# Reading an antibody interface, substitution by substitution

The starting design is an antibody Fv set against a HigA2-like helix-turn-helix domain-containing protein from Nocardia, possibly just one domain of it. All structures and binding changes here are computed predictions, with no measurement to confirm them.

Target: MSALDLKVRLQFATAIWDRISELELSGVEAAARLGCGSTEITRIKQQKVEGFSVSKLCEWAEKLRLDVDVVFTGPSTDAHAERRHA

Starting design: VH: EVQLVQSGAEVKKPGDSLKISCKGSGYDVTKHWIGWVRQKPGKGLEWMGIIYFGNSNTRYSPSSLGQVSISVDKSISTAYLQWSSLKASDTAMYYCARPKGFDPRRFYGTPLAYWGQGTLVTVSS VL: QSVLTQPPSVSAAPGQKVTISCSGSNSNIGGDDVSWYQQLPETAPKLLIYENGYRPSGIPDRFSGSKSGTSATLGITGLQTGDEADYYCGTGDSSLKAMVFGTGTKVTVL

This is the structural model for those sequences.
Amino acid sequence: MSALDLKVRLQFATAIWDRISELELSGVEAAARLGCGSTEITRIKQQKVEGFSVSKLCEWAEKLRLDVDVVFTGPSTDAHAERRHA
Amino acid sequence: EVQLVQSGAEVKKPGDSLKISCKGSGYDVTKHWIGWVRQKPGKGLEWMGIIYFGNSNTRYSPSSLGQVSISVDKSISTAYLQWSSLKASDTAMYYCARPKGFDPRRFYGTPLAYWGQGTLVTVSS
Amino acid sequence: QSVLTQPPSVSAAPGQKVTISCSGSNSNIGGDDVSWYQQLPETAPKLLIYENGYRPSGIPDRFSGSKSGTSATLGITGLQTGDEADYYCGTGDSSLKAMVFGTGTKVTVL
């Protein structure tokens, strides 16, 4: 799993949990709405995302009616990776 | 547990002023809207308006605008519905109701998940 | 004036199914989610269905909701005497910038 993949999953899990909280869904209500079990809801809350694909997280975000835009901030500015001479 | 507790029944005459109350508990009132719904005898539900506790942003239905005043007192977690001059047609059951969730930008359309027990207001000569 | 129309009453025997329609317009049901409320005799309304078809915790799955176009439907299966109540649909109306409720339907268990 790439660093970008993990970053995307964590951002989705945070947004999903915040949305569940904003809608005042109980764990049972959230699980029913997402079509998953209470274990998955707990993992979302704890940001334990290794078991969730980005595709699954997108599906859940849509079921919670999150508006998601993808923004590319341009080429990487990680000059440290290119300048490391070790 | 979320609870909304309303003030007791009122018997009034036309022209009287009145202020009824709705006290919220079991949640952070400052993050939520609280609305008022009336039900005239033998009739259905009618949304009157809503107020956001956090900043007192208030919205009224077209039929309630200018007829009643909605306000809050955050220090005691209480919302109010107030008339300066009651009419016989104000006879109704009045409910406070709180939407499901906390979206400060959406003042109408959100399902009303929590309801007070109602305050019966009777206005007769 | 009600902008959402419901049948005044429906009735069925215990165990049967009833459906309650709620008819609106593009400014309300057509553009926003529908909620349903149960009002038992001499009690406050109670949220029964939200966002067209979701149930709050504690509402049994014999209550269902759906919407299509400018109309919504509440279904009650396995009808019980404890279901005798008035039922209201509700939604936001973008023309009024207000919540609106249906005219109400009395359910009678025969």

Numbering runs sequentially along each chain, and binder residues are marked VH or VL. CDR-H3 lies along a helix end and the loop after it. VH R98 forms a salt bridge with target E24, and VH K100 with target E29, while VH G101 and F102 hydrogen-bond through their backbones to target E24 and E22.

The light chain covers the adjoining surface. VL D33 pairs with target R65 and VL E51 with target R33. VL Y50 rests on target L25, VL Y54 rests on target R33, and VL S57 hydrogen-bonds to target S26 and E29.

Each candidate is compared with the template, the best design so far.

## 1. VH F102R

VH F102 lies against target S21 and E22 and shares a backbone hydrogen bond with E22. If the binder takes on F102R, its engagement is predicted to be enhanced, and this candidate becomes the template. Arginine keeps that bond and still leans on E22. A positive side chain plausibly suits this acidic neighborhood better than a hydrophobic ring, although no salt bridge appears.

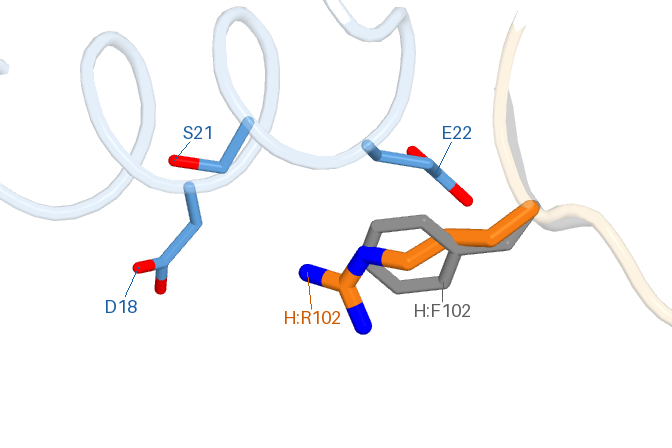
VH F102R near target D18, S21 and E22, with the old side chain gray, the new one orange and target residues blue. Here and below, any dashes link polar atoms that lie close in one sampled model; the description keeps to bonds found in a majority of the models.

## 2. VH H32Y and VL Y54W

VH H32 only grazes target E24, while VL Y54 rests on target R33. Here is what the pair does: it leaves predicted affinity about unchanged, so the template stays. Tyrosine remains peripheral, and tryptophan covers target A32 as well as R33. The larger ring seems to fit, without an evident benefit in this pairing.

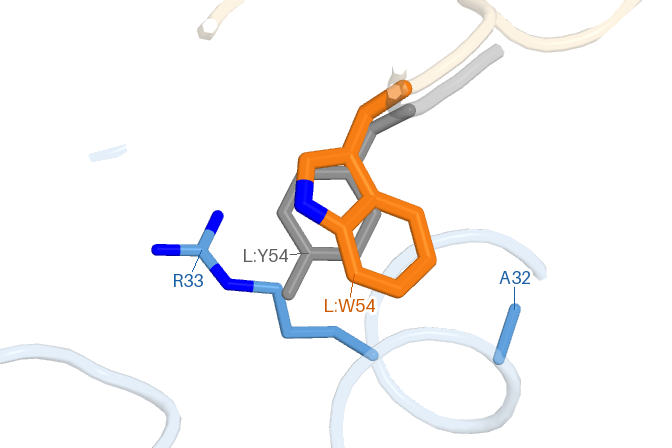
VL Y54W beside target A32 and R33.

## 3. VH P99E, G101Q and Y114V

VH P99 and Y114 skim target E24, and the backbone of VH G101 hydrogen-bonds to it. This candidate is predicted to be far looser than the template and is dropped. No reliable bound arrangement emerges. Replacing proline and glycine may reshape the loop, and glutamate may repel E24, but the individual effects cannot be separated.

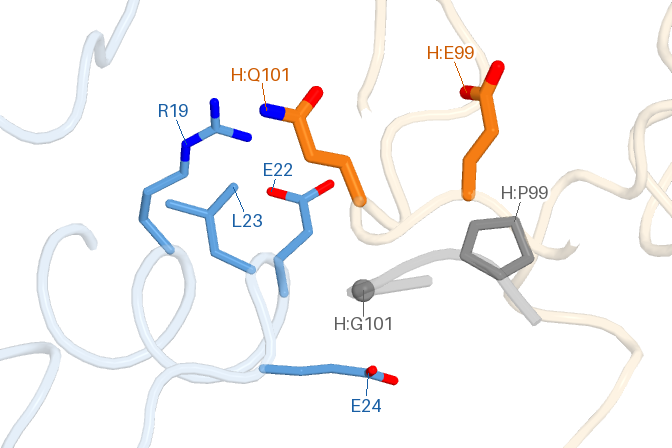
VH G101Q and P99E near target R19, E22, L23 and E24.

## 4. VH P99R and VL Y54G

VH P99 sits at the fringe of target E24, and VL Y54 covers target R33. The predicted effect is strongly unfavorable for binding, and the template stands. The complex cannot be placed with confidence. Glycine removes the ring from R33, while arginine may disturb a loop shaped by proline; either could be responsible.

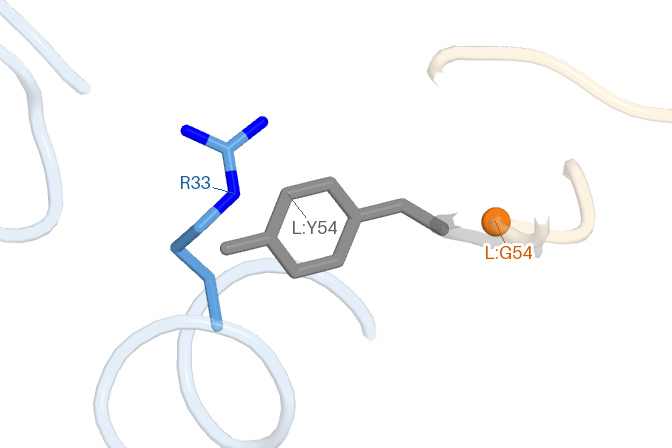
VL Y54G beside target R33.

## 5. VH H32Y and VL S57D

VH H32 has marginal contact with target E24, and VL S57 hydrogen-bonds to target S26 and E29. This variant is expected to bind about as well as the template, which remains. Tyrosine again only brushes E24. Aspartate keeps the bond to S26 and its backbone bond to E29, but loses serine's side-chain bond to E29. It also settles against that glutamate, so closer contact may offset like-charge repulsion.

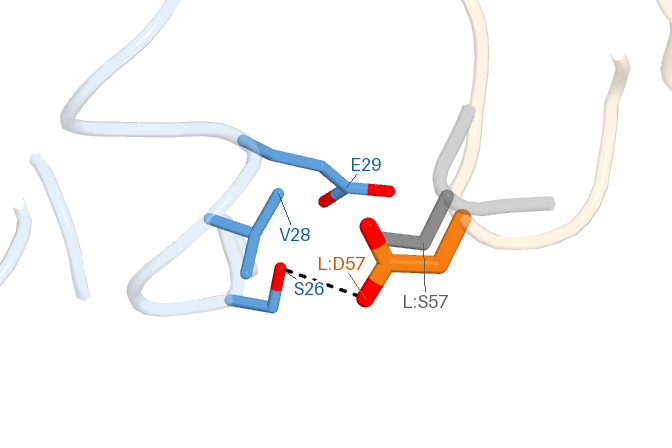
VL S57D among target S26, V28 and E29.

## 6. VH D103T and Y114F

VH D103 sits near the like charge of target E22, and VH Y114 grazes target E24. I would call this pair a predicted loser for binding, and it is set aside. Threonine makes no lasting contact, phenylalanine stays marginal, and VL S57 loses a hydrogen bond to target E29. Removing an apparent repulsion is not enough here, perhaps because the aspartate or the tyrosine hydroxyl helps position the loop.

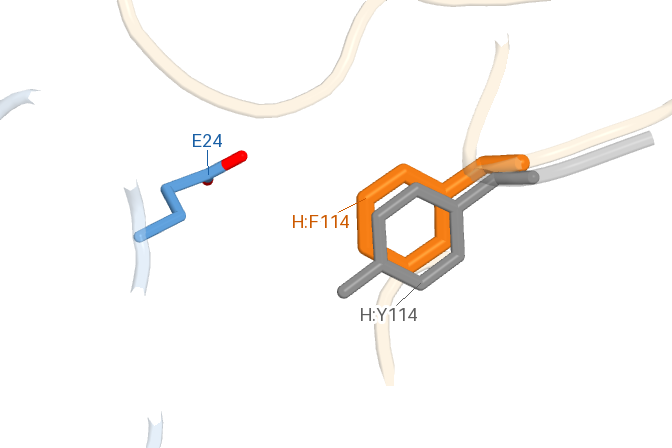
VH Y114F beside target E24.

## 7. VH K100D, VH D103T and VL Y54I

VH K100 pairs with target E29 and hydrogen-bonds to the backbone of target E24. VH D103 lies near target E22, and VL Y54 on target R33. If the binder takes on all three substitutions, its engagement is expected to be severely impaired, so the template stays. No dependable pose is found. Reversing lysine's charge among glutamates is a natural suspect, but the lost ring and the threonine could also contribute.

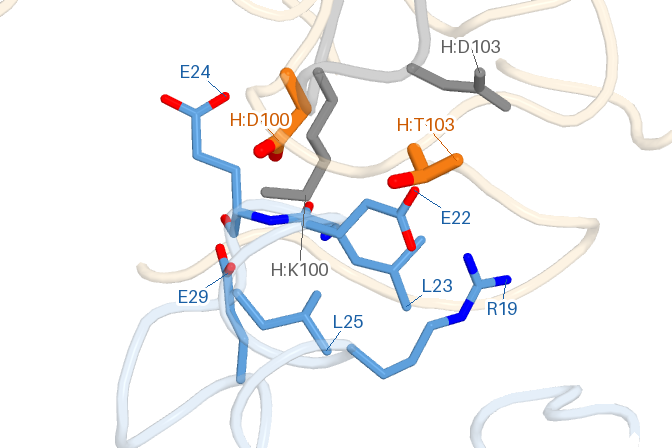
VH D103T and K100D, laid onto the earlier design's pose, near target R19, E22, L23, E24, L25 and E29.

## 8. VL Y54T

VL Y54 lays its ring against target R33. Here is what threonine does: it sharply lowers predicted affinity, and the candidate is discarded. The model no longer settles on a binding mode. This substitution stands alone, so the loss belongs to this position. A broad aromatic face probably supports arginine in a way that a short, branched side chain cannot.

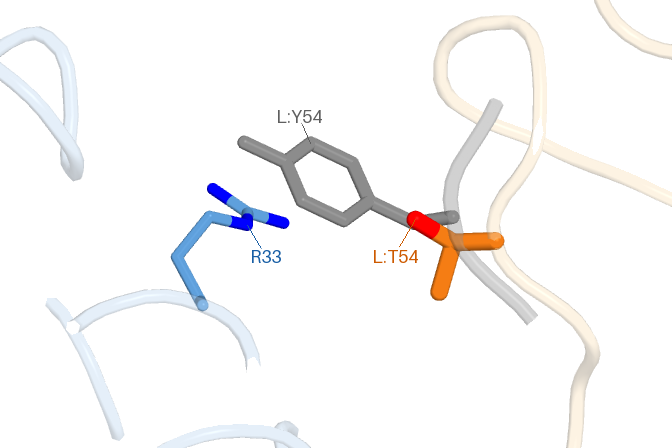
VL Y54T beside target R33.

## 9. VL E51Y and P56S

In the template, VL E51 forms salt bridges with target R33 and R65, while VL P56 brushes target E29. The candidate is computed to be far looser than the template and is not kept. Its placement on the target is uncertain. Tyrosine cannot supply the charge that matches those arginines, and serine may also relax CDR-L2.

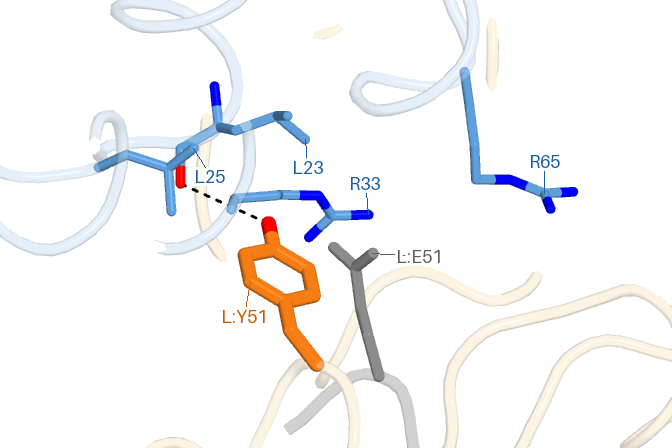
VL E51Y near target L23, L25, R33 and R65.

## 10. VH T110G, VL Y54W and VL S57D

VH T110 has no persistent target contact, VL Y54 covers target R33, and VL S57 bonds to target S26 and E29. The predicted effect is favorable for binding, and all three substitutions enter the template.

Tryptophan and aspartate repeat their contacts from candidates 2 and 5, and glycine stays clear of the target. Elsewhere, VH D103 gains a salt bridge with target R19, VH K100 nestles against target E24, and VH P104 replaces VH R102 in leaning on target E22. Glycine may let CDR-H3 reseat, or the light-chain substitutions may work together; none can take the credit alone.

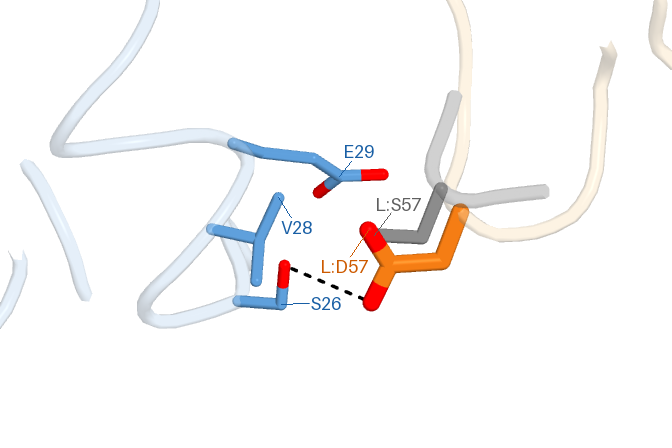
VL S57D with target S26, V28 and E29.

## 11. VH D103L, VL P56S and VL D57H

VH D103 now pairs with target R19 and touches target L23. VL P56 skims target E29, while VL D57 bonds to target S26 and E29. This variant is predicted to bind far less avidly than the template and is dropped. No trustworthy complex results. Leucine cannot keep the salt bridge, and the other substitutions may unsettle CDR-L2.

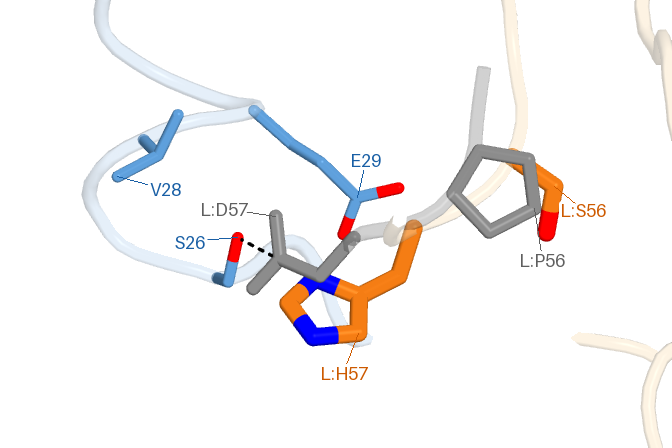
VL D57H and P56S near target S26, V28 and E29.

## 12. VH R105Q and VL D33E

VH R105 lightly contacts target R65 and D67, and VL D33 forms a salt bridge with R65. I would call this pair a predicted loser for binding, so the template holds. Glutamine finds a hydrogen bond to target R19, but glutamate only grazes R65, and VH Y114 loses a hydrogen bond it had been making to target E24. Keeping a charge may not suffice when side-chain length changes.

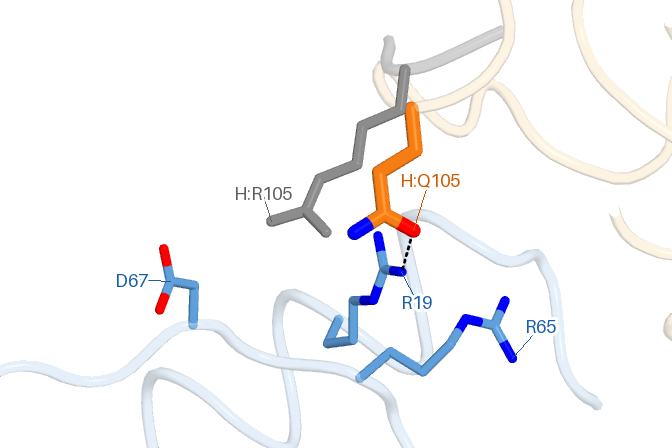
VH R105Q near target R19, R65 and D67.

## 13. VH R102N and VL M99G

VH R102 shares a backbone hydrogen bond with target E22, while VL M99 has no regular target contact. If the binder takes on both substitutions, its engagement is predicted to be impaired, and neither is kept. The backbone bond survives, but VH P104 leaves E22 and VH Y114 loses its bond to target E24. Losing the positive charge could matter, as could an indirect effect of the glycine, which stays off the target.

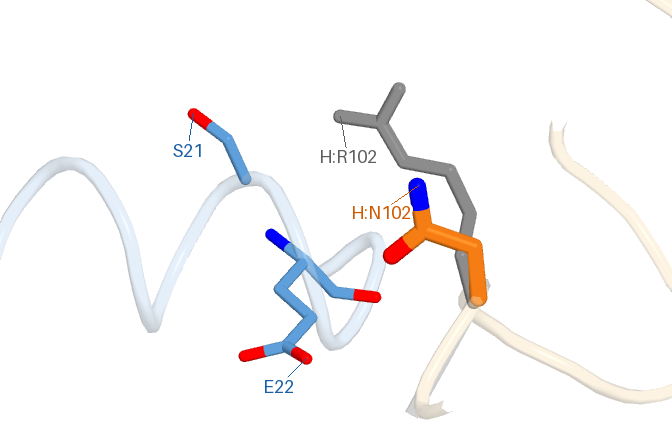
VH R102N beside target S21 and E22.

## 14. VL G31S

VL G31 makes no sustained contact with the target. Here is what G31S does: it keeps predicted affinity about the same, and the template is unchanged. Serine finds no partner either, so this position apparently has room for a small polar group.

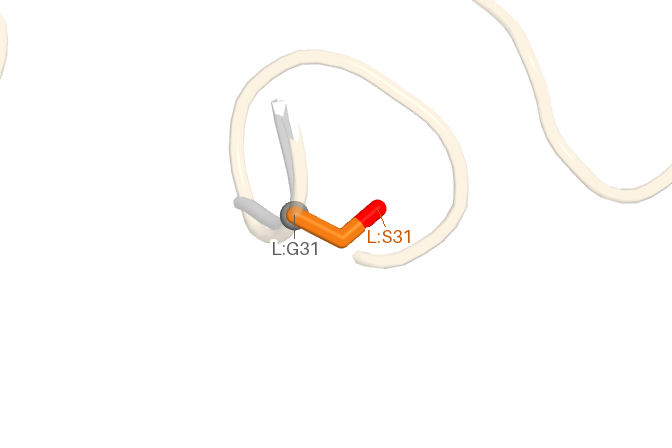
VL G31S, with no target residue close enough to be drawn.

## 15. VH P99H, VL R55S and VL D57N

VH P99 and VL R55 graze target E24 and E29, respectively. VL D57 bonds to target S26 and, through its backbone, to E29. The candidate is expected to be looser than the template and is set aside.

Histidine and serine remain marginal. Asparagine removes the repulsion with E29 but loses the S26 bond. CDR-H3 also gives up its gains from candidate 10, including the salt bridge to target R19, as VH R102 returns to lean on target E22. These losses plausibly outweigh the electrostatic relief.

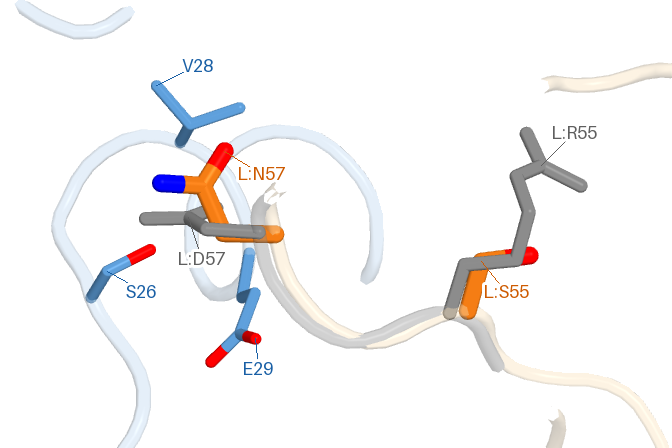
VL D57N and R55S near target S26, V28 and E29.

## 16. VH K100A and D103E

VH K100 engages target E24 and E29, and VH D103 engages target R19 and L23. The predicted effect is strongly unfavorable for binding, and the template remains. No convincing pose survives. Alanine removes lysine's reach and charge, while the longer glutamate may fit poorly beside R19.

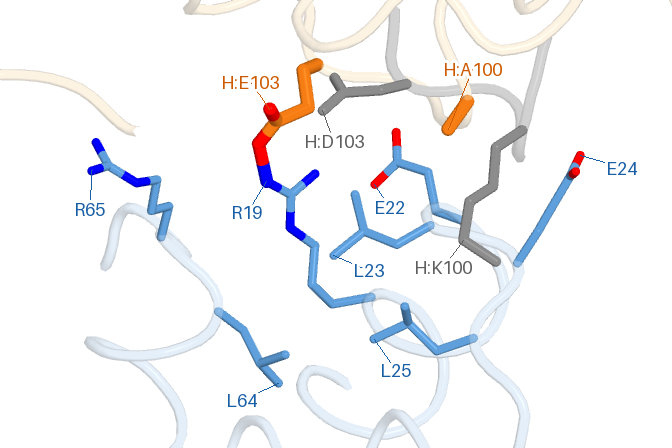
VH K100A and D103E near target R19, E22, L23, E24, L25, L64 and R65.

## 17. VH H32F and A113K

VH H32 skims target E24, and VH A113 has no stable target contact. This variant is predicted to bind more avidly than the template and replaces it. Phenylalanine stays peripheral and lysine finds no steady partner, while VH K100 and Y114 each give up a contact with E24. The contacts do not explain the gain, though added positive charge near an acidic surface might help.

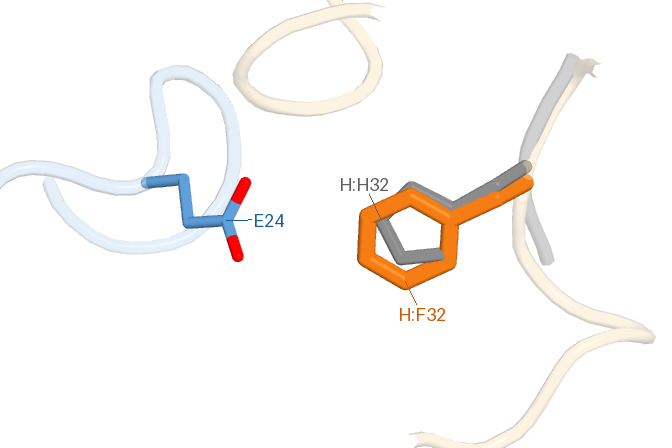
VH H32F beside target E24.

## What the target wants from a binder

Candidate 17 is the best overall, with a confidently modelled interface and predicted binding far better than the start. It carries VH H32F, F102R, T110G and A113K, with VL Y54W and S57D.

Final design: VH: EVQLVQSGAEVKKPGDSLKISCKGSGYDVTKFWIGWVRQKPGKGLEWMGIIYFGNSNTRYSPSSLGQVSISVDKSISTAYLQWSSLKASDTAMYYCARPKGRDPRRFYGGPLKYWGQGTLVTVSS VL: QSVLTQPPSVSAAPGQKVTISCSGSNSNIGGDDVSWYQQLPETAPKLLIYENGWRPDGIPDRFSGSKSGTSATLGITGLQTGDEADYYCGTGDSSLKAMVFGTGTKVTVL

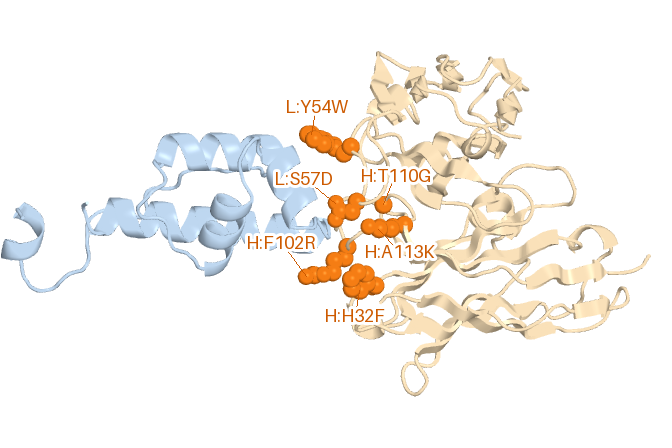
The final complex, with the target pale blue, the binder pale orange and side chains that differ from the start as orange spheres.

The predictions favor positive side chains along the target's acidic stretch: VH R98 for E24, VH K100 for E29 and VH R102 near E22. The backbones of VH G101 and R102 anchor this stretch, with VH P104 resting on E22. VH R105 also pairs with target D67 in the final model.

The target's arginines call for carboxylates: VH D103 for R19, VL D33 for R65 and VL E51 for R33. The predictions also favor aromatic cover, with VL Y50 on target L25 and tyrosine or tryptophan at VL 54 on target R33. At VL 57, serine or aspartate preserves the bond to target S26.

The clearest thing to avoid is a small, nonaromatic residue at VL 54. The predictions also discourage replacing VH P99, K100 or D103, or VL P56 or E51, although those were only changed alongside other residues. Avoid removing a charge merely because a like charge is nearby, since the same side chain may be holding a useful partner.